# Tuning a nanobody against a proteic killer suppression protein

The target was the proteic killer suppression protein of Raineyella, or possibly one domain of it: MRAVDKRLERLANDDAARTKQLGAQAARRLLLRINELKSCSSEAELRAGPGNWHPVLHDWPGCLAGRVSGDFRIIVELMNDGEPYWLIKEIGHAYEH

The starting binder was a nanobody of 117 residues: QVQLQESGGGLVQPGGSLRLSCAASGSVSGFDEGGWYRQAPGKQREPVAISADNLPPYYAEPVKGRFTISRDNAQNKVYLQMNSLKPEDTAVYYCWLVPYTSTKVSWGQGTQVTVSS

Predicted complex (target, then binder):
Amino acid sequence: MRAVDKRLERLANDDAARTKQLGAQAARRLLLRINELKSCSSEAELRAGPGNWHPVLHDWPGCLAGRVSGDFRIIVELMNDGEPYWLIKEIGHAYEH
Amino acid sequence: QVQLQESGGGLVQPGGSLRLSCAASGSVSGFDEGGWYRQAPGKQREPVAISADNLPPYYAEPVKGRFTISRDNAQNKVYLQMNSLKPEDTAVYYCWLVPYTSTKVSWGQGTQVTVSS
């Protein structure tokens, strides 16, 4: 599992940063989504688990979105660079444009 | 430790209704997310419905308009009302929830739902 920038990597890996930026409830849900990513190696497996992981066809083609809060999502893409891994592309307003 | 007990499964004819209930016990004082998954013979477990605080419920496409998820946070229960049941709904239904006191998903052992003539 990787992130496109250091801010997203910190949100994925630092409990204090999540809570400070997102508040307690959204930080908990983000941690659940992160743990789901660490335990799944395919889109089918991820979508079969909790988190309401679903495609975001127009804004994020080829990506899945997981629920974090009312208008916050985590956006990921399954990458293959010799081995499969999840790339975190956004944590925030998934349809804010 | 949290323990989940499903109830309300059984045998029902097509077009019938069932109400599944899931009760959490142990070290639990409310929960954030909870829902239902199902697994039919020879298939992977799939989502059915998901409830979470301050979010609209999610329903899988095959069950939209027929199934309704509800919750009682004070009693640590989640429910699934299943109407207009079809043979394709035959599966073991598993409840799951995430207590506010945990960062892990708790799963029940499942309840059988059989829809057959």

Numbering runs sequentially along each chain, not by an antibody scheme. The target site comprised an arginine-rich helical stretch from Q25 to E36, a segment from A44 to N52, and R67 with the nearby loop residues S69 and G70. At the start, the binder's CDR1 formed salt bridges with target R29 and R33, while CDR2 reached from R29 to R67 and N52. CDR3 lay against target R28, L31, L32 and P50, and framework residues Y37 and W107 also rested on that proline.

All structures and outcomes came from computation, not from experiment. Each variant was made from, and compared with, the best design so far, called the reference.

## A52Y

With A52Y, the binder was predicted to bind more tightly. In CDR2, alanine had only grazed target R29, whereas tyrosine packed against both R29 and R67. Aromatic rings stack well on arginine, which may explain the gain, although other contacts shifted too, including a new salt bridge from binder E33 to R29. This variant became the reference.

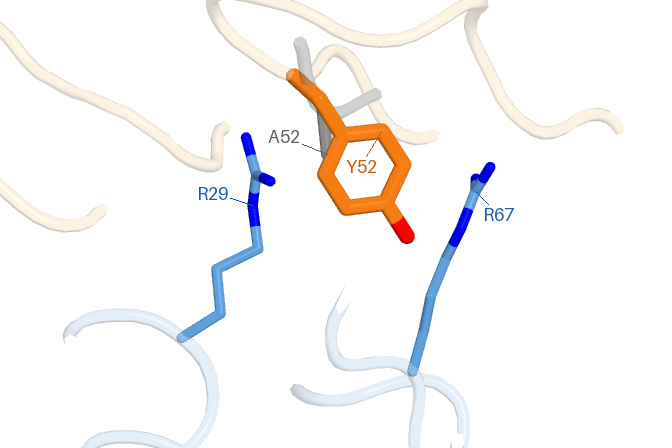
A52Y beside target R29 and R67, with the old side chain gray, the new one orange and target residues blue. The close-ups each come from a single predicted structure, whose polar contacts are dashed; some don't hold up in repeat predictions, and the text doesn't count them.

## Y52E

As a variant of the reference, Y52E was a weaker binder in the prediction. The tyrosine had lain against target R29 and R67, but no reliable binding pose emerged with glutamate. A complementary charge apparently could not replace the ring, and Y52 stayed.

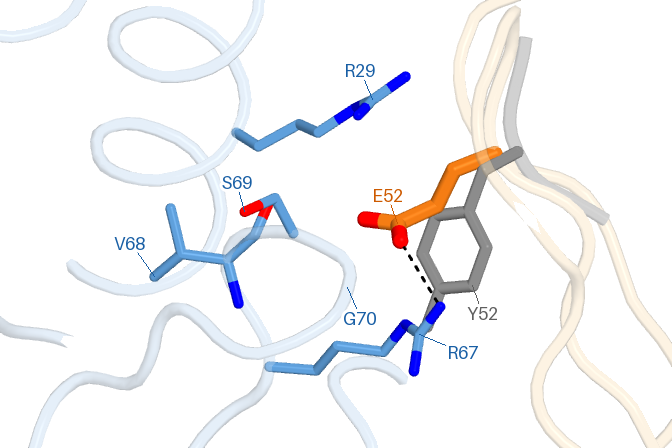
Y52E with target R29 and R67 through G70.

## L55W

Benchmarked against the reference, L55W ranked lower for predicted binding. The CDR2 leucine had nestled against target R29, S69 and G70. Tryptophan may have been too bulky there, though the variant's placement was too uncertain to show this. The change was discarded.

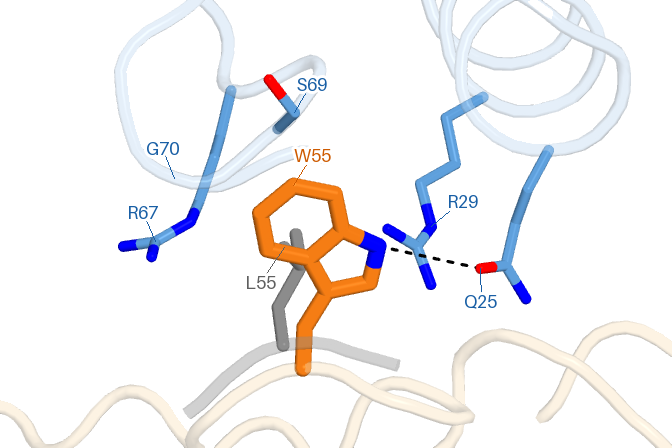
L55W with target Q25, R29, R67, S69 and G70.

## Y52I

Carrying Y52I, the modelled complex appeared far less stable than the reference, and no dependable pose was found. Branched isoleucine lacks the flat face that tyrosine had offered target R29 and R67. Taken with alanine and glutamate, it suggested a preference for the ring, so Y52 was kept.

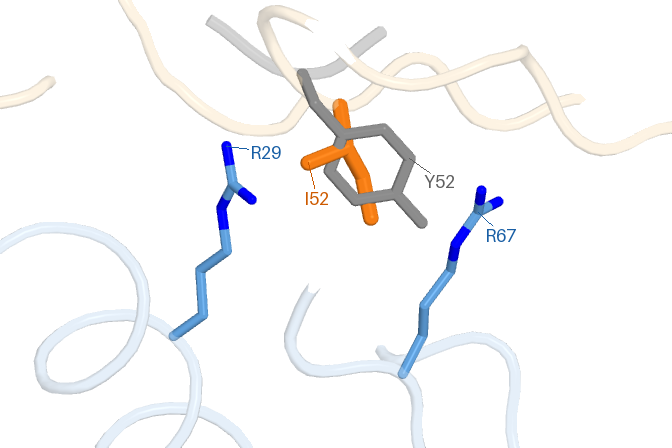
Y52I beside target R29 and R67.

## Y58N

When the binder was modified by Y58N, its predicted affinity held steady. In CDR2, packing against target N52 gave way to a hydrogen bond with the same residue. One contact may have compensated for the other, and the reference stood.

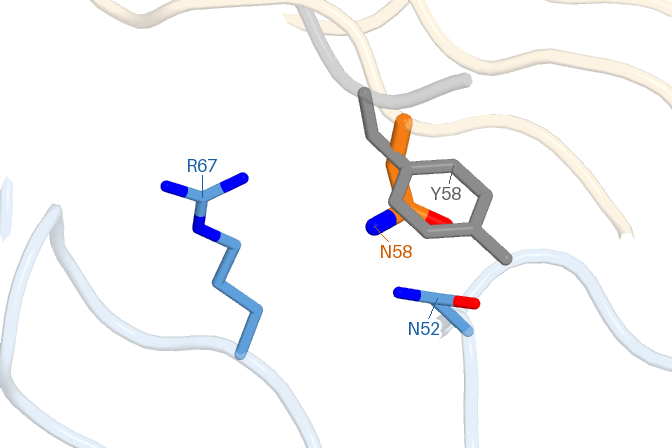
Y58N near target N52 and R67.

## L55I

With L55I, the binder was predicted to bind about as tightly. Isoleucine preserved leucine's packing against target R29, S69 and G70 and also reached R67. A side chain of similar size and character seemed acceptable, but it was not adopted.

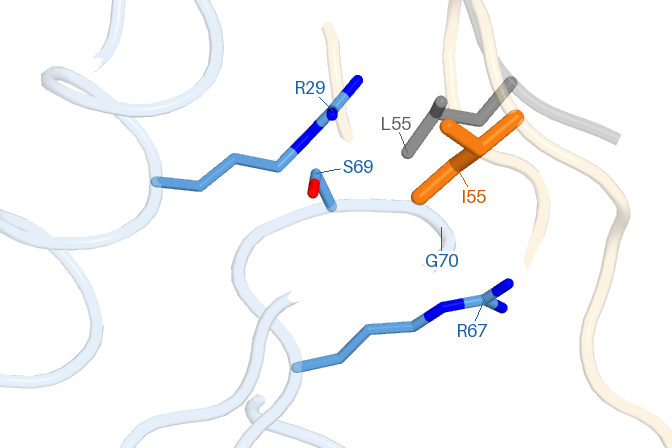
L55I among target R29, R67, S69 and G70.

## L55R

The L55R variant was computed to be a far weaker binder and could not be placed with confidence. Leucine had touched target R29, with R67 close by, so an added positive charge probably met repulsion. The change was dropped.

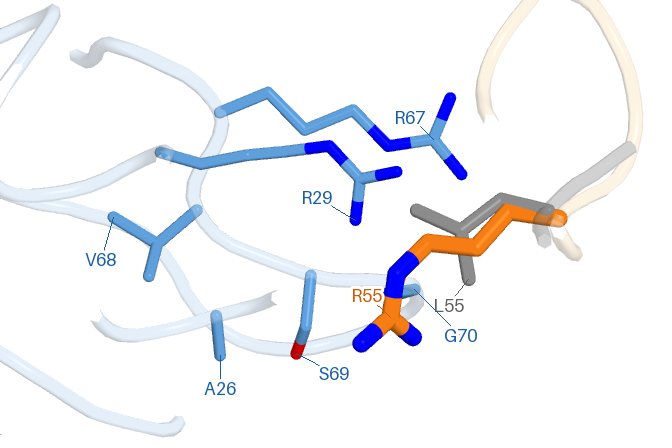
L55R laid onto the reference pose, with target residues including R29, R67, S69 and G70.

## D53A

Against the reference, D53A ranked about equally for predicted binding. Both aspartate and alanine at this CDR2 position only brushed target Q25 and R29, suggesting that the side chain contributed little. The reference was unchanged.

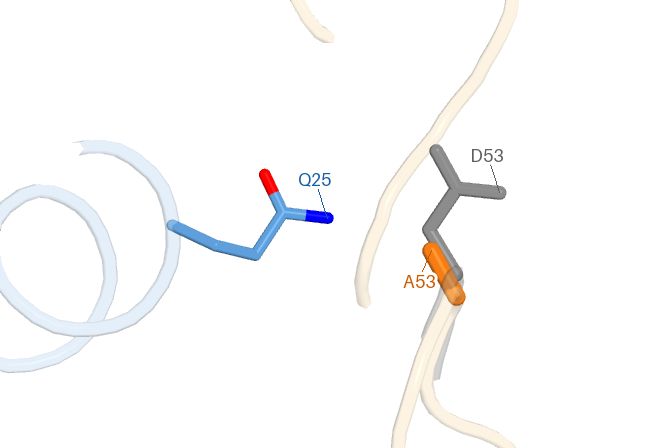
D53A near target Q25.

## E33F

Carrying E33F, the complex was predicted to be far less stable. In CDR1, glutamate had packed against target R29 and formed salt bridges with R29 and R33. Phenylalanine cannot pair with those charges, a likely reason that no convincing pose emerged. E33 was retained.

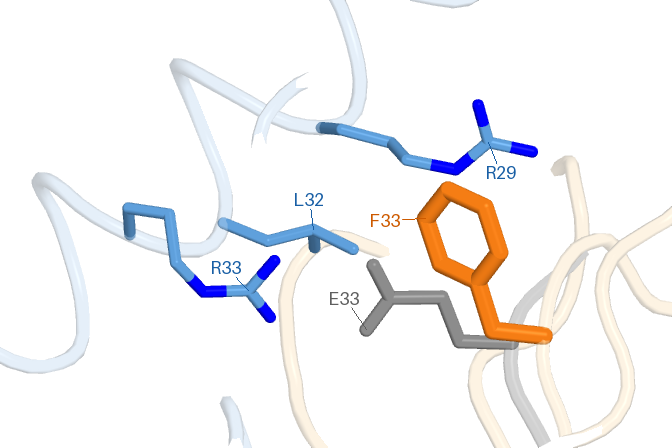
E33F laid onto the reference pose, with target R29, L32 and R33.

## D32S

After the change D32S, computed affinity stayed about level. The CDR1 aspartate had hydrogen-bonded to target Q25 and formed a salt bridge with R29, whereas serine packed against and hydrogen-bonded to R28. Binder D53 gained a salt bridge with R29, perhaps making up the loss. The reference kept D32.

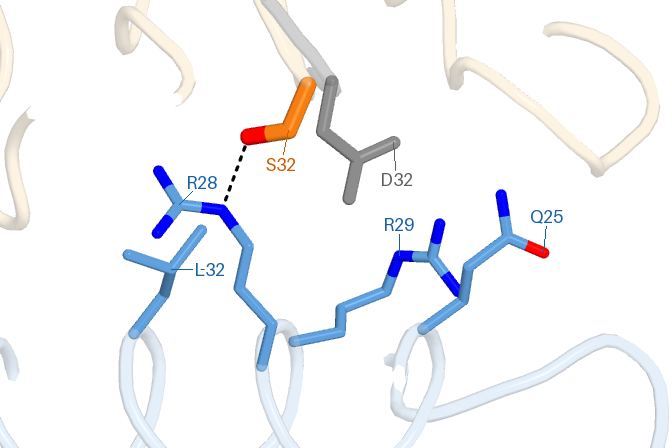
D32S with target Q25, R28, R29 and L32.

## Y58V

With Y58V, the modelled binder appeared to hold the target about as tightly. Valine scarcely reached target N52, against which tyrosine had packed. Like Y58N, this implied that the ring was dispensable, and the change was not carried forward.

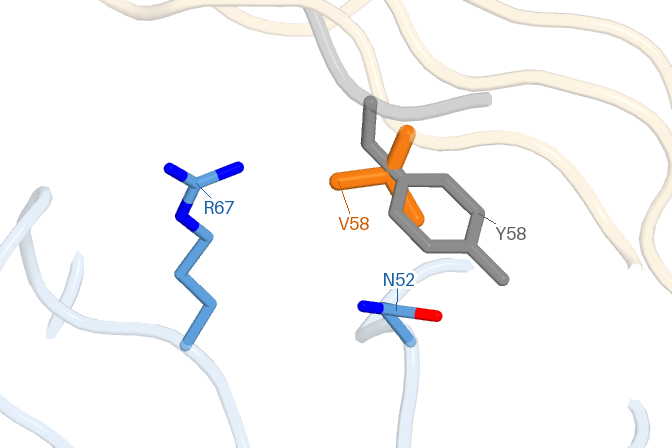
Y58V near target N52 and R67.

## T103I

As a variant of the reference, T103I was predicted to be a similarly effective binder. The CDR3 threonine had skimmed target R28, L31, L32 and N35, while isoleucine settled against L31. Binder D32 lost its hydrogen bond to target Q25, possibly offsetting that hydrophobic contact. T103 stayed.

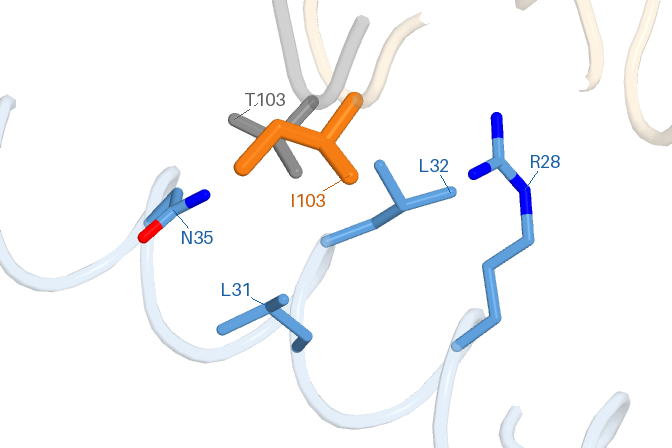
T103I with target R28, L31, L32 and N35.

## E33D

Benchmarked against the reference, E33D ranked far lower for predicted binding and yielded no trustworthy pose. Aspartate keeps the charge that had paired with target R29 and R33 but is a methylene shorter. Together with E33F, this suggested that both charge and reach mattered, and glutamate remained.

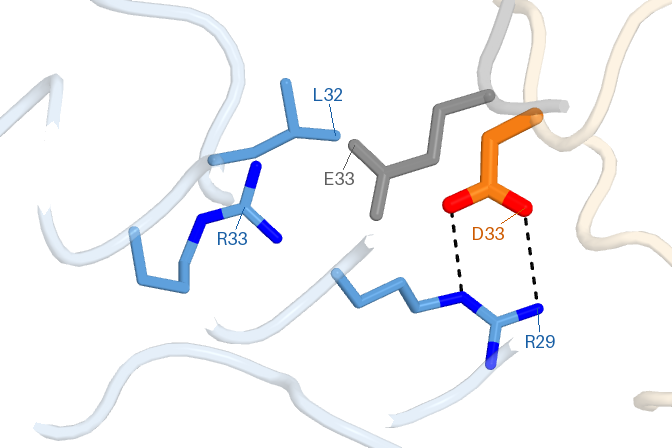
E33D with target R29, L32 and R33.

## Y100V

Carrying Y100V, the modelled complex appeared about as stable as the reference. The CDR3 tyrosine had hydrogen-bonded to target Q25 and leaned on R28. Valine instead bonded to R28 through its backbone, an interaction that needs no ring. The reference stood.

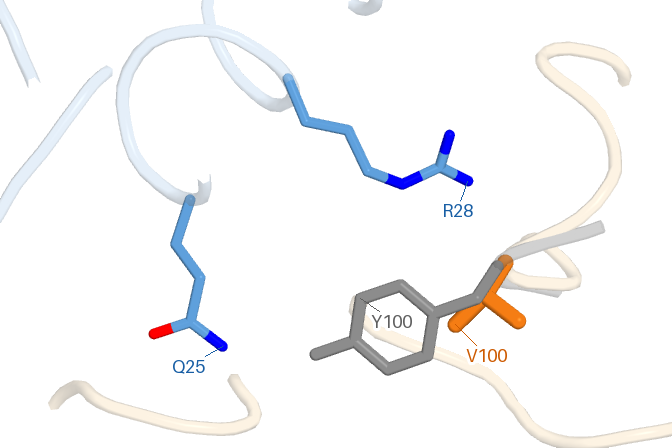
Y100V beside target Q25 and R28.

## Y100Q

When Y100Q was introduced, predicted affinity held steady. Although polar, glutamine did not take over tyrosine's hydrogen bond to target Q25 or its packing against R28. It too bonded to R28 through the backbone, and it was not adopted.

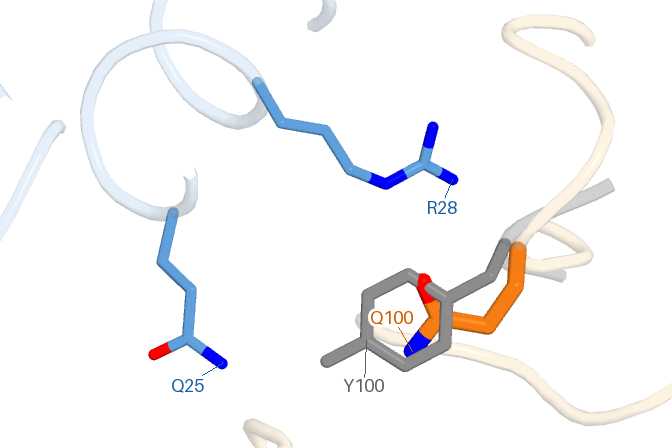
Y100Q beside target Q25 and R28.

## Y100F

With Y100F, the binder was expected to bind about as tightly. Removing the hydroxyl cost the hydrogen bond to target Q25, while packing against R28 persisted alongside a backbone hydrogen bond. Position 100 seemed broadly tolerant, and tyrosine was left in place.

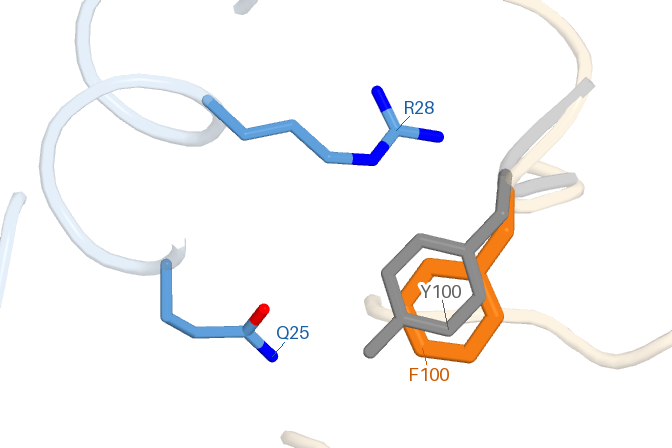
Y100F beside target Q25 and R28.

## V98Y

The V98Y variant was predicted to be a stronger binder. In CDR3, valine had packed against target L32 alone. Tyrosine kept that contact, extended to P50 and hydrogen-bonded to E36, while binder T103 gained packing against target L32 and a hydrogen bond to N35. A large ring with a polar tip probably suited this mixed surface. The variant became the new reference.

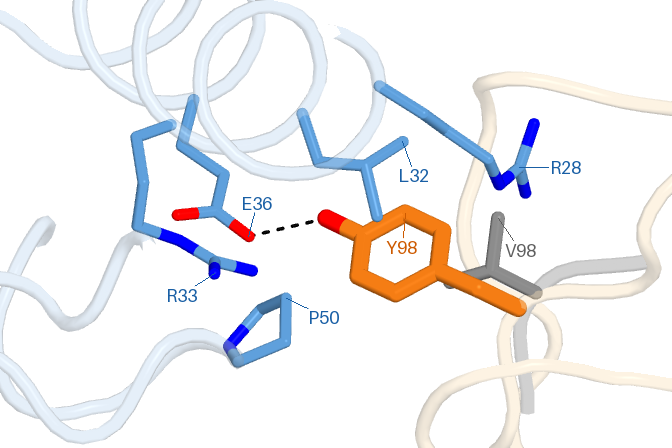
V98Y among target R28, L32, R33, E36 and P50.

## L55E

Against the reference, which now included V98Y, L55E ranked higher for predicted binding. Leucine had simply packed against target R29, S69 and G70. Glutamate formed salt bridges with R29 and R67, stayed against S69 and hydrogen-bonded to the G70 backbone. Binder D32 also gained a salt bridge with target R28. Charge complementarity was the likely cause, consistent with the large predicted loss from L55R, and the change was kept.

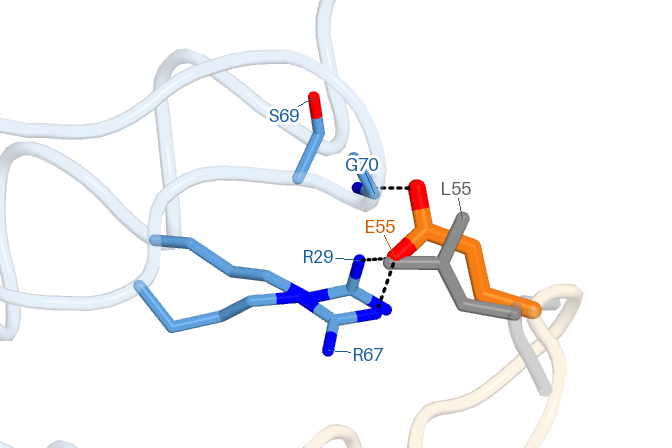
L55E among target R29, R67, S69 and G70.

## The design carrying A52Y, L55E and V98Y

The best design ranked far above the start for predicted binding, and its interface was modelled with confidence. Its sequence was: QVQLQESGGGLVQPGGSLRLSCAASGSVSGFDEGGWYRQAPGKQREPVAISYDNEPPYYAEPVKGRFTISRDNAQNKVYLQMNSLKPEDTAVYYCWLYPYTSTKVSWGQGTQVTVSS

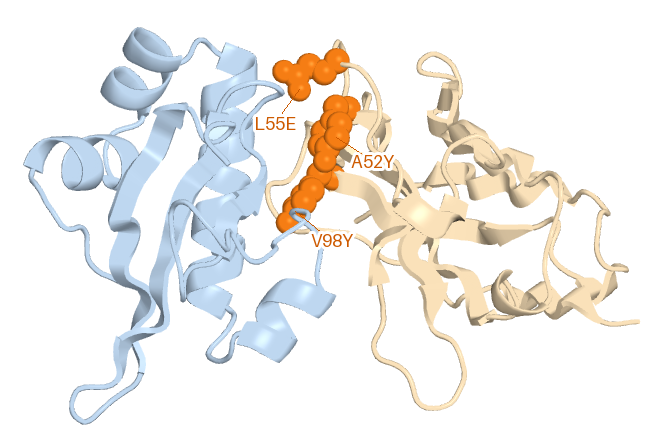
The whole final complex, with the target pale blue, the binder pale orange and the changed side chains Y52, E55 and Y98 as orange spheres.

## What the target wants from a binder

The predictions favored a binder that met the target's arginines with well-placed acids and an aromatic face. Binder E33 paired with target R29 and R33, binder E55 paired with R29 and R67, and binder Y52 packed against that same pair. Further along the site, they favored tyrosine at binder position 98, spanning target L32 and P50 and bonding to E36. Binder Y37, W96, V105 and W107 also covered the region around P50, but they were never varied.

The predictions argued against shortening binder E33 or swapping it for an uncharged ring, replacing Y52 with an acid or an aliphatic side chain, and putting a positive charge or a bulky ring at position 55. Binder positions 32, 53, 58, 100 and 103 accepted the changes tried without clear gain or loss. Negative charge was therefore favored only in particular places: beside the same target arginines, glutamate raised predicted binding at position 55 and lowered it at position 52.